Reshaping a minibinder against a Bacillota mRNA interferase

The surface this binder covers is mostly loop: a stretch of the target where proline and phenylalanine sit among lysines, then a short strand, then a second loop bearing tyrosine and arginine. The target is an mRNA interferase from Bacillota, and the binder is a helical protein of 94 residues. All structures here are modelled, and every verdict rests on a predicted interface rather than a measured affinity.

Target sequence: MKEFIYRKGDVFLADLGIPHGSEQGGRRPVVIIQNDDGCVYSPTVTMVPMTTAIKKPFQKSHYILRYSDCIRYRSMVEAEQIQTIDKDRIIRRIGHLDPRDISGIEEAMRNHFGFDIPDCIEAP

Starting binder: GIKDLIEKFEDKFDKEDLAESVDDHKDDFSDFFEVVYEEMDDFDEDKYREVDKLLVEIYRLFQKIFRKNFSEDEIEEMIEEILEILIEMKEALQ

Co-folded model of the target and the binder:
Amino acid sequence: MKEFIYRKGDVFLADLGIPHGSEQGGRRPVVIIQNDDGCVYSPTVTMVPMTTAIKKPFQKSHYILRYSDCIRYRSMVEAEQIQTIDKDRIIRRIGHLDPRDISGIEEAMRNHFGFDIPDCIEAP
Amino acid sequence: GIKDLIEKFEDKFDKEDLAESVDDHKDDFSDFFEVVYEEMDDFDEDKYREVDKLLVEIYRLFQKIFRKNFSEDEIEEMIEEILEILIEMKEALQ
């Protein structure tokens, strides 16, 4: 069995299987959004899938990724597609996101879940 | 074409107070983004990368505007920056 080290912001290729309804499925890159300590002993990992279909790019739960060695096509994450998946769905590590993209995804998750933290109160 | 879409979009900025109607322009720019990326499917890599880089700059500026924690003067400065980038995009499309 493959064992990977999972860090927040890591990008892995995963097989999400046959999609149900509007869920994202199939083989696609996924971004690990779980804190590192939480996934060492768990059979699962929490992630958001990536997509190249740029739909509703300003929806507060959506975030467009920068190009990088692991992001070669215009790509977006949809925080509402967050899943906890079994680690045996993970195929291989692709890379790691720019810290600004990690922060952007976290903001998209806060917006999706309705965590109201006023921007003017939090320090940079 | 994409130039026509850019020109229609520029006209909205010149004739409307964006700071007053931010939510209405959000849908308009969202549609603009989606259509431009669909049209870019036919671009070669160099042209795709050049235009995409400019689109992402505009996208980031709009994200800041939609956060609604900037003054009207700051928003107008960001709009001027967007308009300058749109000019640069029209040049890249020639």
């Amino acid at each position: 069995m493959k064992e990977f080290i999972y860090r927040k912001g890591d990008v892995f290729l995963a097989d999400l299987g046959i999609p149900h309804g509007s869920e994202q499925g199939g083989r696609r890159p996924v971004v690990i959004i779980q804190n590192d300590d939480g996934c060492v002993y768990s059979p699962t990992v929490t992630m958001v899938p990536m997509t190249t279909a740029i739909k509703k790019p300003f929806q507060k739960s959506h975030y467009i990724l920068r190009y990088s060695d692991c992001i070669r096509y215009r790509s977006m994450v949809e925080a509402e597609q967050i899943q906890t998946i079994d680690k045996d769905r993970i195929i291989r590590r692709i890379g790691h996101l720019d810290p600004r993209d990690i922060s952007g995804i976290e903001e998209a998750m806060r917006n999706h879940f309705g965590f109201d933290i006023p921007d003017c109160i939090e320090a940079p | 074409g994409i130039k026509d879409l850019i020109e229609k979009f520029e006209d909205k900025f010149d004739k409307e107070d964006l700071a007053e109607s931010v939510d209405d322009h959000k849908d308009d720019f969202s549609d603009f983004f989606e259509v431009v990326y669909e049209e870019m499917d036919d671009f070669d890599e160099d042209k795709y990368r050049e235009v995409d880089k400019l689109l992402v700059e505009i996208y980031r500026l709009f994200q800041k505007i939609f956060r609604k924690n900037f003054s009207e003067d700051e928003i107008e400065e960001m709009i001027e920056e967007i308009l300058e980038i749109l000019i640069e995009m029209k040049e890249a499309l020639q």

The binder's third and fourth helices form the initial interface, with several side chains gathered around target Phe58. Each round mutates the current lead, at first the starting binder, and is compared with it.

What happens in round 1, with binder phenylalanine 33 to valine, glutamate 34 to arginine and phenylalanine 66 to tyrosine? Prediction: the variant badly underperforms in silico, and no reliable complex emerges. The original residues touch target Pro57, Lys55 and Phe58, respectively. Arginine beside a lysine may be repelled, but the three effects cannot be separated.

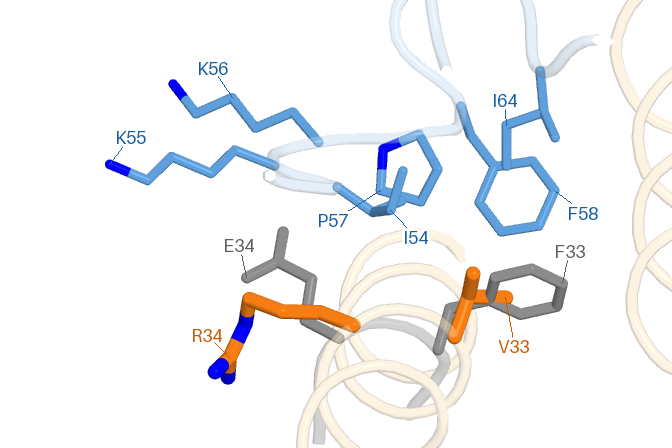
Phenylalanine 33 to valine and glutamate 34 to arginine near target Lys55, Pro57 and Phe58, with old side chains gray, new ones orange and target residues blue. Dashes in these pictures mark polar contacts in a single prediction; a bond that most other predictions lack is treated as absent in the text.

How does arginine 49 to phenylalanine fare in the fourth helix? Prediction: it is favored by the calculation and becomes the current lead. Both side chains lie against target Tyr67, and a ring may suit that aromatic neighbor. The interface also shifts: binder Asp52 loses its bonds to target Tyr67 and Arg74, while binder Asp41 engages target Tyr73 and Arg74.

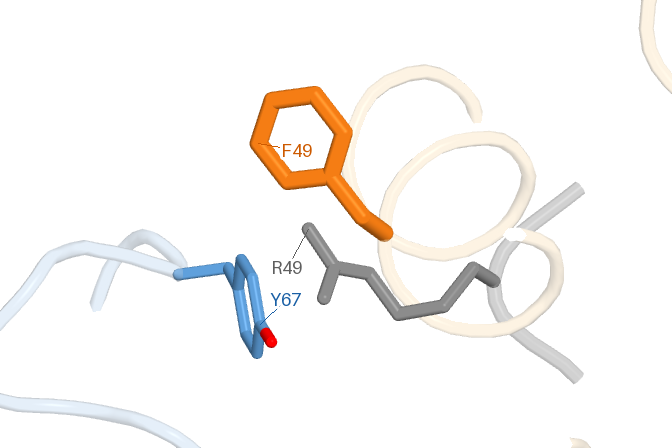
Arginine 49 to phenylalanine beside target Tyr67.

What about glutamate 34 to tyrosine in the third helix? Prediction: this underperforms in silico. Tyrosine still reaches target Ile54 and Lys55, but gives up glutamate's contact with Pro57 and its hydrogen bond to the Lys56 backbone. This lysine-rich loop seems to prefer the acid.

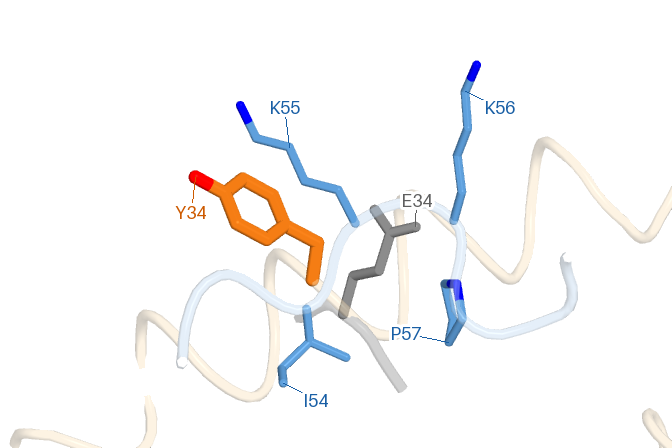
Glutamate 34 to tyrosine beside target Ile54, Lys55, Lys56 and Pro57.

Round 4 tries tyrosine 59 to glutamine, in the fourth helix. What follows? Prediction: the calculation strongly disfavors it and finds no trustworthy placement. The tyrosine rests on target Pro57, Phe58 and Ile64 and hydrogen-bonds to the backbones of Pro57 and Ile64. Glutamine can form hydrogen bonds too, but probably lacks the reach and broad face to join loop and strand.

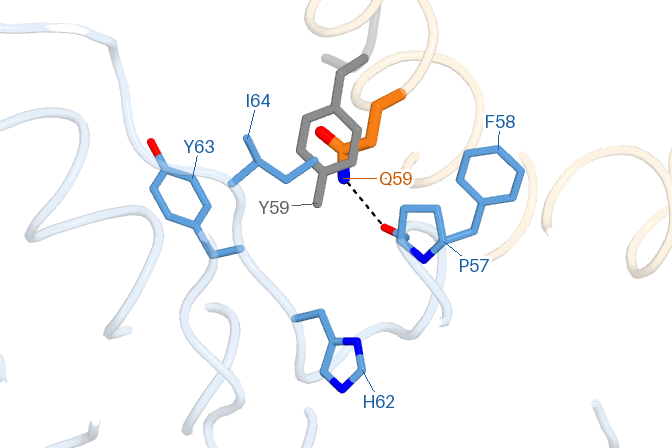
Tyrosine 59 to glutamine among target Pro57, Phe58 and Ile64.

And tyrosine 48 to phenylalanine, in the loop between the two helices? Prediction: the mutation is disfavored. The ring stays on target Tyr73 but loses Tyr67 and the hydrogen bond to the Arg74 backbone. At this stage, the hydroxyl apparently helps position it.

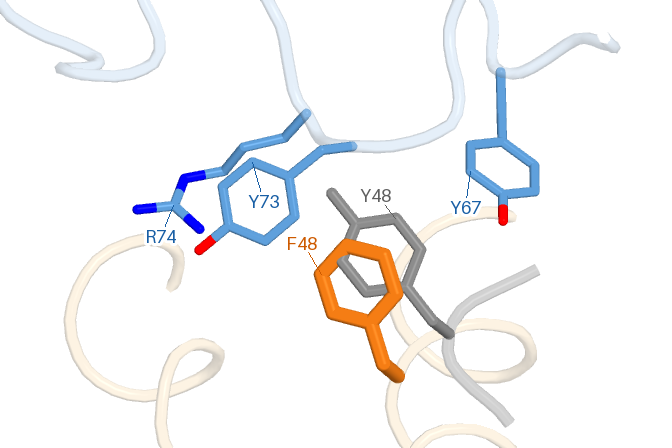
Tyrosine 48 to phenylalanine near target Tyr67, Tyr73 and Arg74.

How do phenylalanine 33 to valine, phenylalanine 62 to tyrosine and glutamine 63 to valine fare together? Prediction: they underperform by a wide margin in silico. All three positions still touch target Phe58, although binder Phe66 no longer does and binder Asp41 loses its salt bridge to target Arg74. Touching Phe58 may matter less than fitting closely around it.

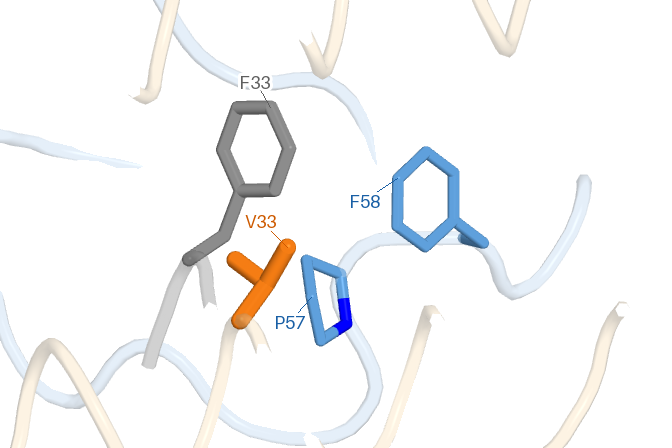
Phenylalanine 33 to valine beside target Pro57 and Phe58.

What comes of serine 30 to asparagine, tyrosine 59 to serine and arginine 67 to serine? Prediction: the set is heavily disfavored, and its docking is uncertain. In the current lead, Ser30 touches target Pro57, and Arg67 hydrogen-bonds to the backbones of target Gln59, Lys60 and His62. Given round 4, removing binder Tyr59 could suffice to explain the outcome.

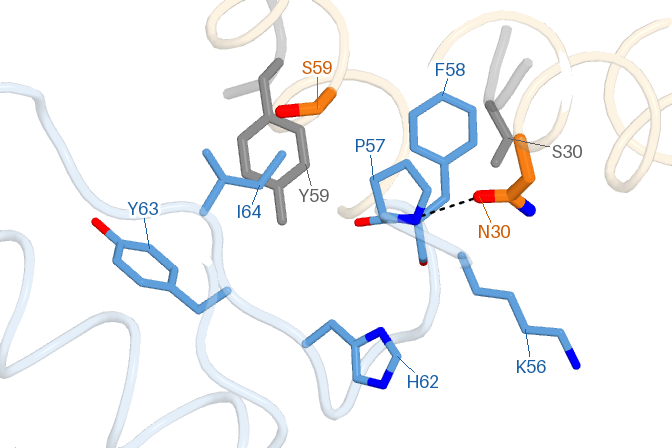
Tyrosine 59 to serine and serine 30 to asparagine near target Pro57, Phe58 and Ile64.

Round 8 combines tyrosine 48 to glutamate, tyrosine 59 to histidine and phenylalanine 62 to asparagine. What results? Prediction: the design greatly underperforms in silico, with no dependable binding mode. Smaller, more polar groups replace rings that cover target Tyr67, Tyr73, Pro57 and Phe58, plausibly stripping packing from both loops.

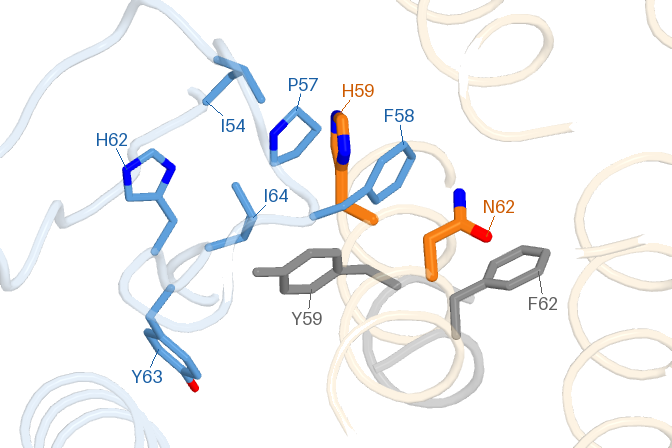
Tyrosine 59 to histidine and phenylalanine 62 to asparagine near target Pro57, Phe58 and Ile64.

What if serine 30 to asparagine is paired with aspartate 52 to histidine? Prediction: the pair outperforms the current lead in silico and replaces it. Where serine touched only target Pro57, asparagine also meets Lys56 and Phe58 and hydrogen-bonds to the Phe58 backbone. Histidine settles against target Tyr67 and Arg74, whereas aspartate only grazed Tyr67. Either mutation could be responsible.

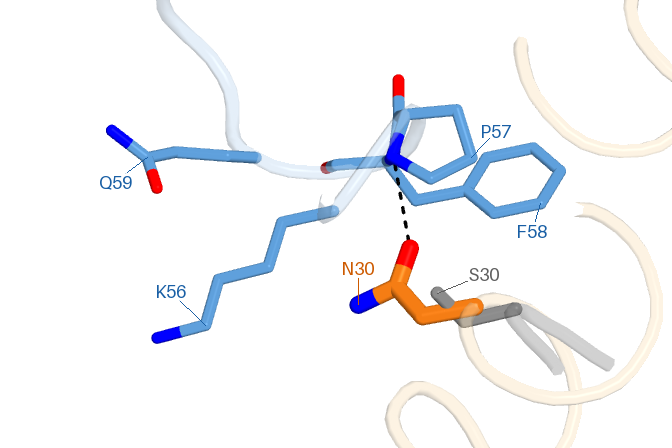
Serine 30 to asparagine beside target Lys56, Pro57 and Phe58.

How does the binder respond to phenylalanine 33 to tyrosine, phenylalanine 49 to tyrosine and phenylalanine 62 to threonine? Prediction: the calculation strongly disfavors them and cannot place the binder with confidence. Phe33 and Phe62 had flanked target Phe58, with Phe49 on target Tyr67. Added hydroxyls and a lost ring may disturb those nonpolar contacts.

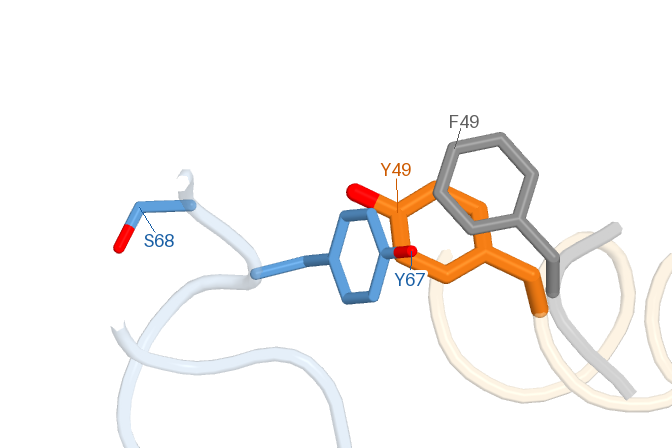
Phenylalanine 49 to tyrosine near target Tyr67 and Ser68, with the variant laid onto the earlier design's pose.

What of phenylalanine 49 to arginine, lysine 53 to asparagine and valine 56 to serine, all in the fourth helix? Prediction: the trio is favored and carried forward. The restored arginine lies on target Tyr67 as phenylalanine did, while positions 53 and 56 only skim the target before and after. Binder Tyr37 gains target Ile64, and binder Tyr48 gains target Tyr67. The contacts offer no clear cause, but position 49 evidently need not be aromatic.

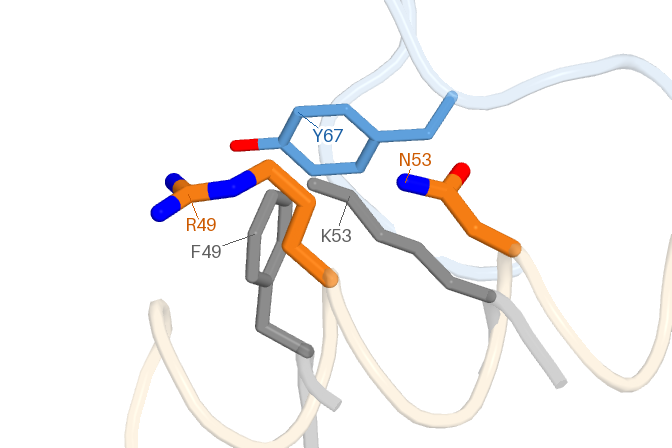
Phenylalanine 49 to arginine and lysine 53 to asparagine beside target Tyr67.

Round 12 brings glutamate 38 to tyrosine, aspartate 41 to lysine and glutamine 63 to leucine. Where does that leave the design? Prediction: it performs about equally in silico, so the current lead stays. Both acids' salt bridges to target Arg74 disappear, as does the hydrogen bond from Asp41 to target Tyr73. Leucine keeps target Phe58 and adds Tyr63, and binder Lys68 pairs with target Glu107. Gains and losses may cancel.

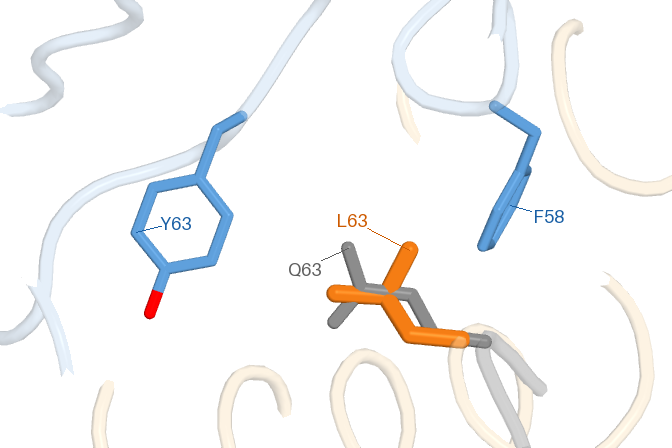
Glutamine 63 to leucine beside target Phe58 and Tyr63.

What does asparagine 30 to histidine do in the third helix? Prediction: it is sharply disfavored. Histidine bonds to the backbone of target Ile54 instead of Phe58, and binder Glu34 loses its hold on target Lys55, Lys56 and Pro57. The bulkier ring seems to shift the helix along the loop.

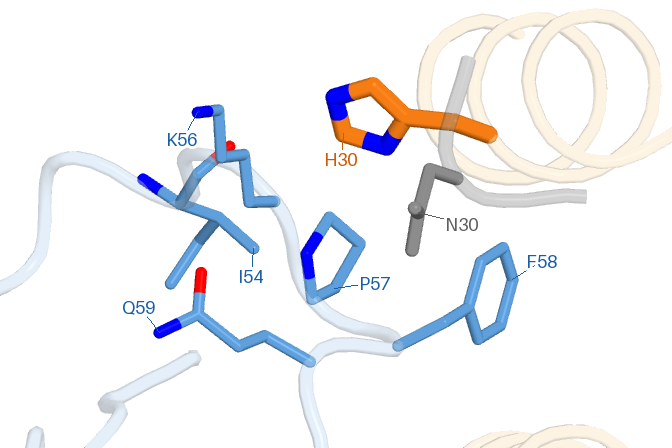
Asparagine 30 to histidine near target Ile54, Lys56, Pro57 and Phe58.

How about aspartate 41 to asparagine, phenylalanine 62 to tyrosine and glutamine 63 to glutamate? Prediction: these underperform severely in silico. Asparagine keeps the hydrogen bond to target Tyr73 but trades the Arg74 salt bridge for a hydrogen bond. Binder Tyr62 stays on target Phe58, which Glu63 hardly reaches. Since round 12 tolerates losing Asp41, added polarity around Phe58 is the likelier cause.

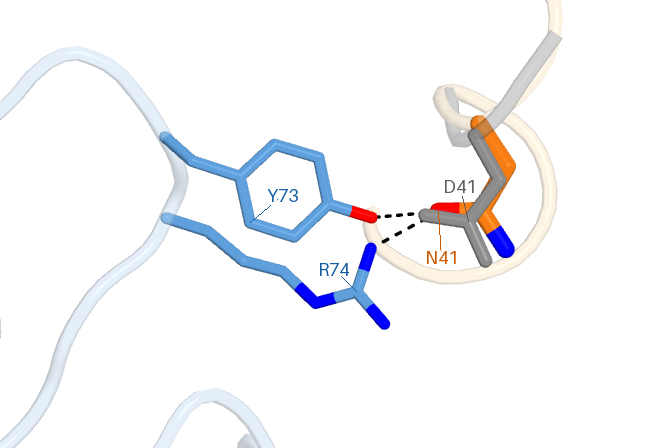
Aspartate 41 to asparagine beside target Tyr73 and Arg74.

What happens with phenylalanine 33 to leucine, phenylalanine 62 to methionine and glutamine 63 to glycine? Prediction: the calculation disfavors them by a large margin. Leucine and methionine maintain contact with target Phe58, while glycine nearly loses it. Nonpolar character alone may be insufficient here, though glycine could also loosen the helix.

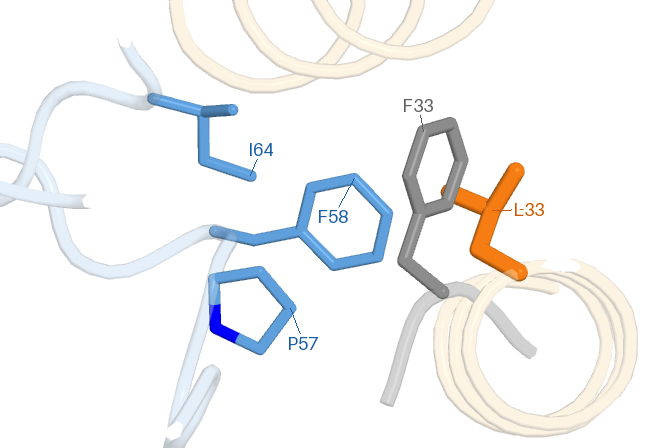
Phenylalanine 33 to leucine near target Pro57, Phe58 and Ile64.

And glutamate 38 to leucine, glutamate 45 to phenylalanine and glutamine 63 to leucine? Prediction: this combination outperforms the current lead in silico and takes its place. Loop position 45 exchanges a hydrogen bond to target Tyr67 and a salt bridge to Arg72 for packing against both, plus Ser68. Leu63 again spans target Phe58 and Tyr63. The added nonpolar contact seems to outweigh both Glu38's lost salt bridge to target Arg74 and binder Tyr48's lost contacts.

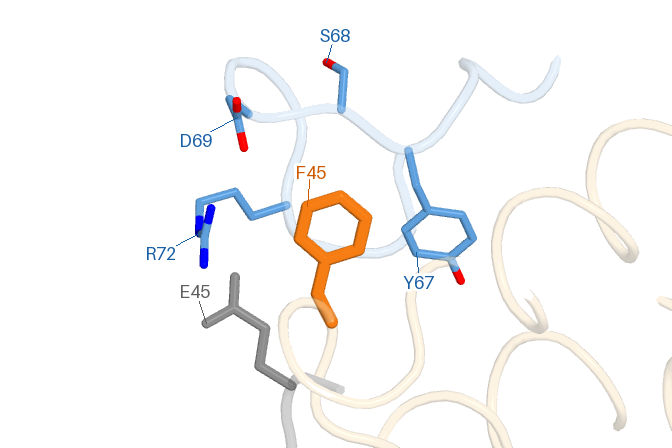
Glutamate 45 to phenylalanine beside target Tyr67, Ser68 and Arg72.

What does glutamate 57 to aspartate change in the fourth helix? Prediction: the calculation has no real preference, and the mutation is not kept. Glutamate has no lasting target contact, whereas aspartate forms a salt bridge with target Arg66. Binder Arg60 meanwhile stops packing on that arginine, perhaps offsetting the gain.

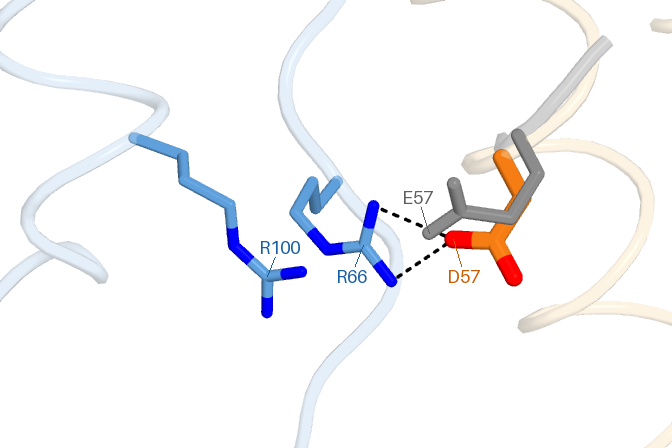
Glutamate 57 to aspartate near target Arg66 and Arg100.

How do phenylalanine 13 to leucine, tyrosine 59 to serine and isoleucine 87 to glutamate fare? Prediction: they greatly underperform in silico. Positions 13 and 87 make no sustained target contact either way, though they could affect folding. Serine retains only target Ile64, losing Pro57, Phe58 and the backbone hydrogen bonds, which echoes round 4.

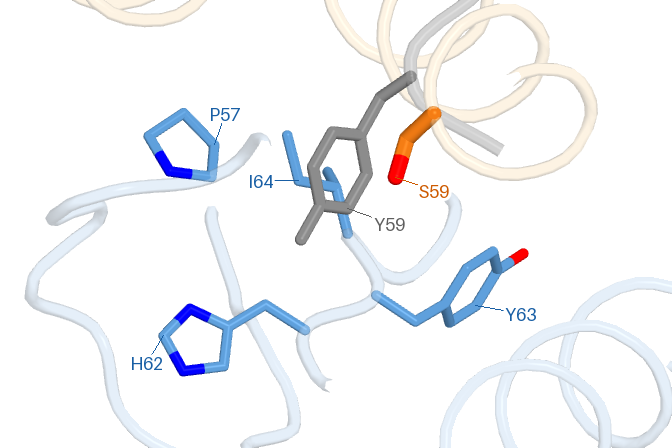
Tyrosine 59 to serine near target Pro57 and Ile64, with the old binder laid onto the new pose.

The best design is that of round 16, which far outperforms the start in silico and has a confidently predicted interface. It carries Asn30, Leu38, Phe45, His52, Asn53, Ser56 and Leu63, with position 49 back to arginine.

Final binder: GIKDLIEKFEDKFDKEDLAESVDDHKDDFNDFFEVVYLEMDDFDFDKYREVHNLLSEIYRLFLKIFRKNFSEDEIEEMIEEILEILIEMKEALQ

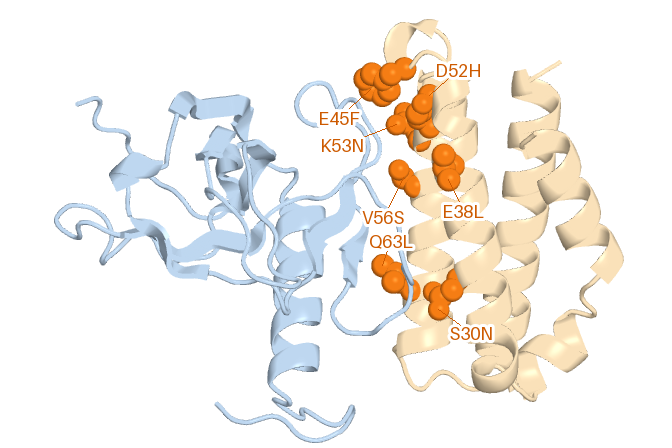
The final complex, with the target pale blue, the binder pale orange and side chains that differ from the start as orange spheres.

The predictions favor a close nonpolar cradle for target Phe58, built from binder Phe29, Phe33, Phe62, Leu63 and Phe66. They also favor hydrogen bonds to the nearby target backbone, from tyrosine at binder position 59, a compact asparagine at 30 and glutamate at 34. Around target Tyr67, they favor packing by binder Tyr37, Phe45 and His52, and accept arginine or phenylalanine at 49. Individual salt bridges to target Arg66, Arg72 and Arg74 appear to matter less.

The calculations argue against replacing binder Tyr59, putting histidine at 30 or tyrosine at 34, and, at least in the early lead, removing the hydroxyl of Tyr48. Every variant that alters binder Phe33 or Phe62 is also strongly disfavored, although neither is ever mutated alone.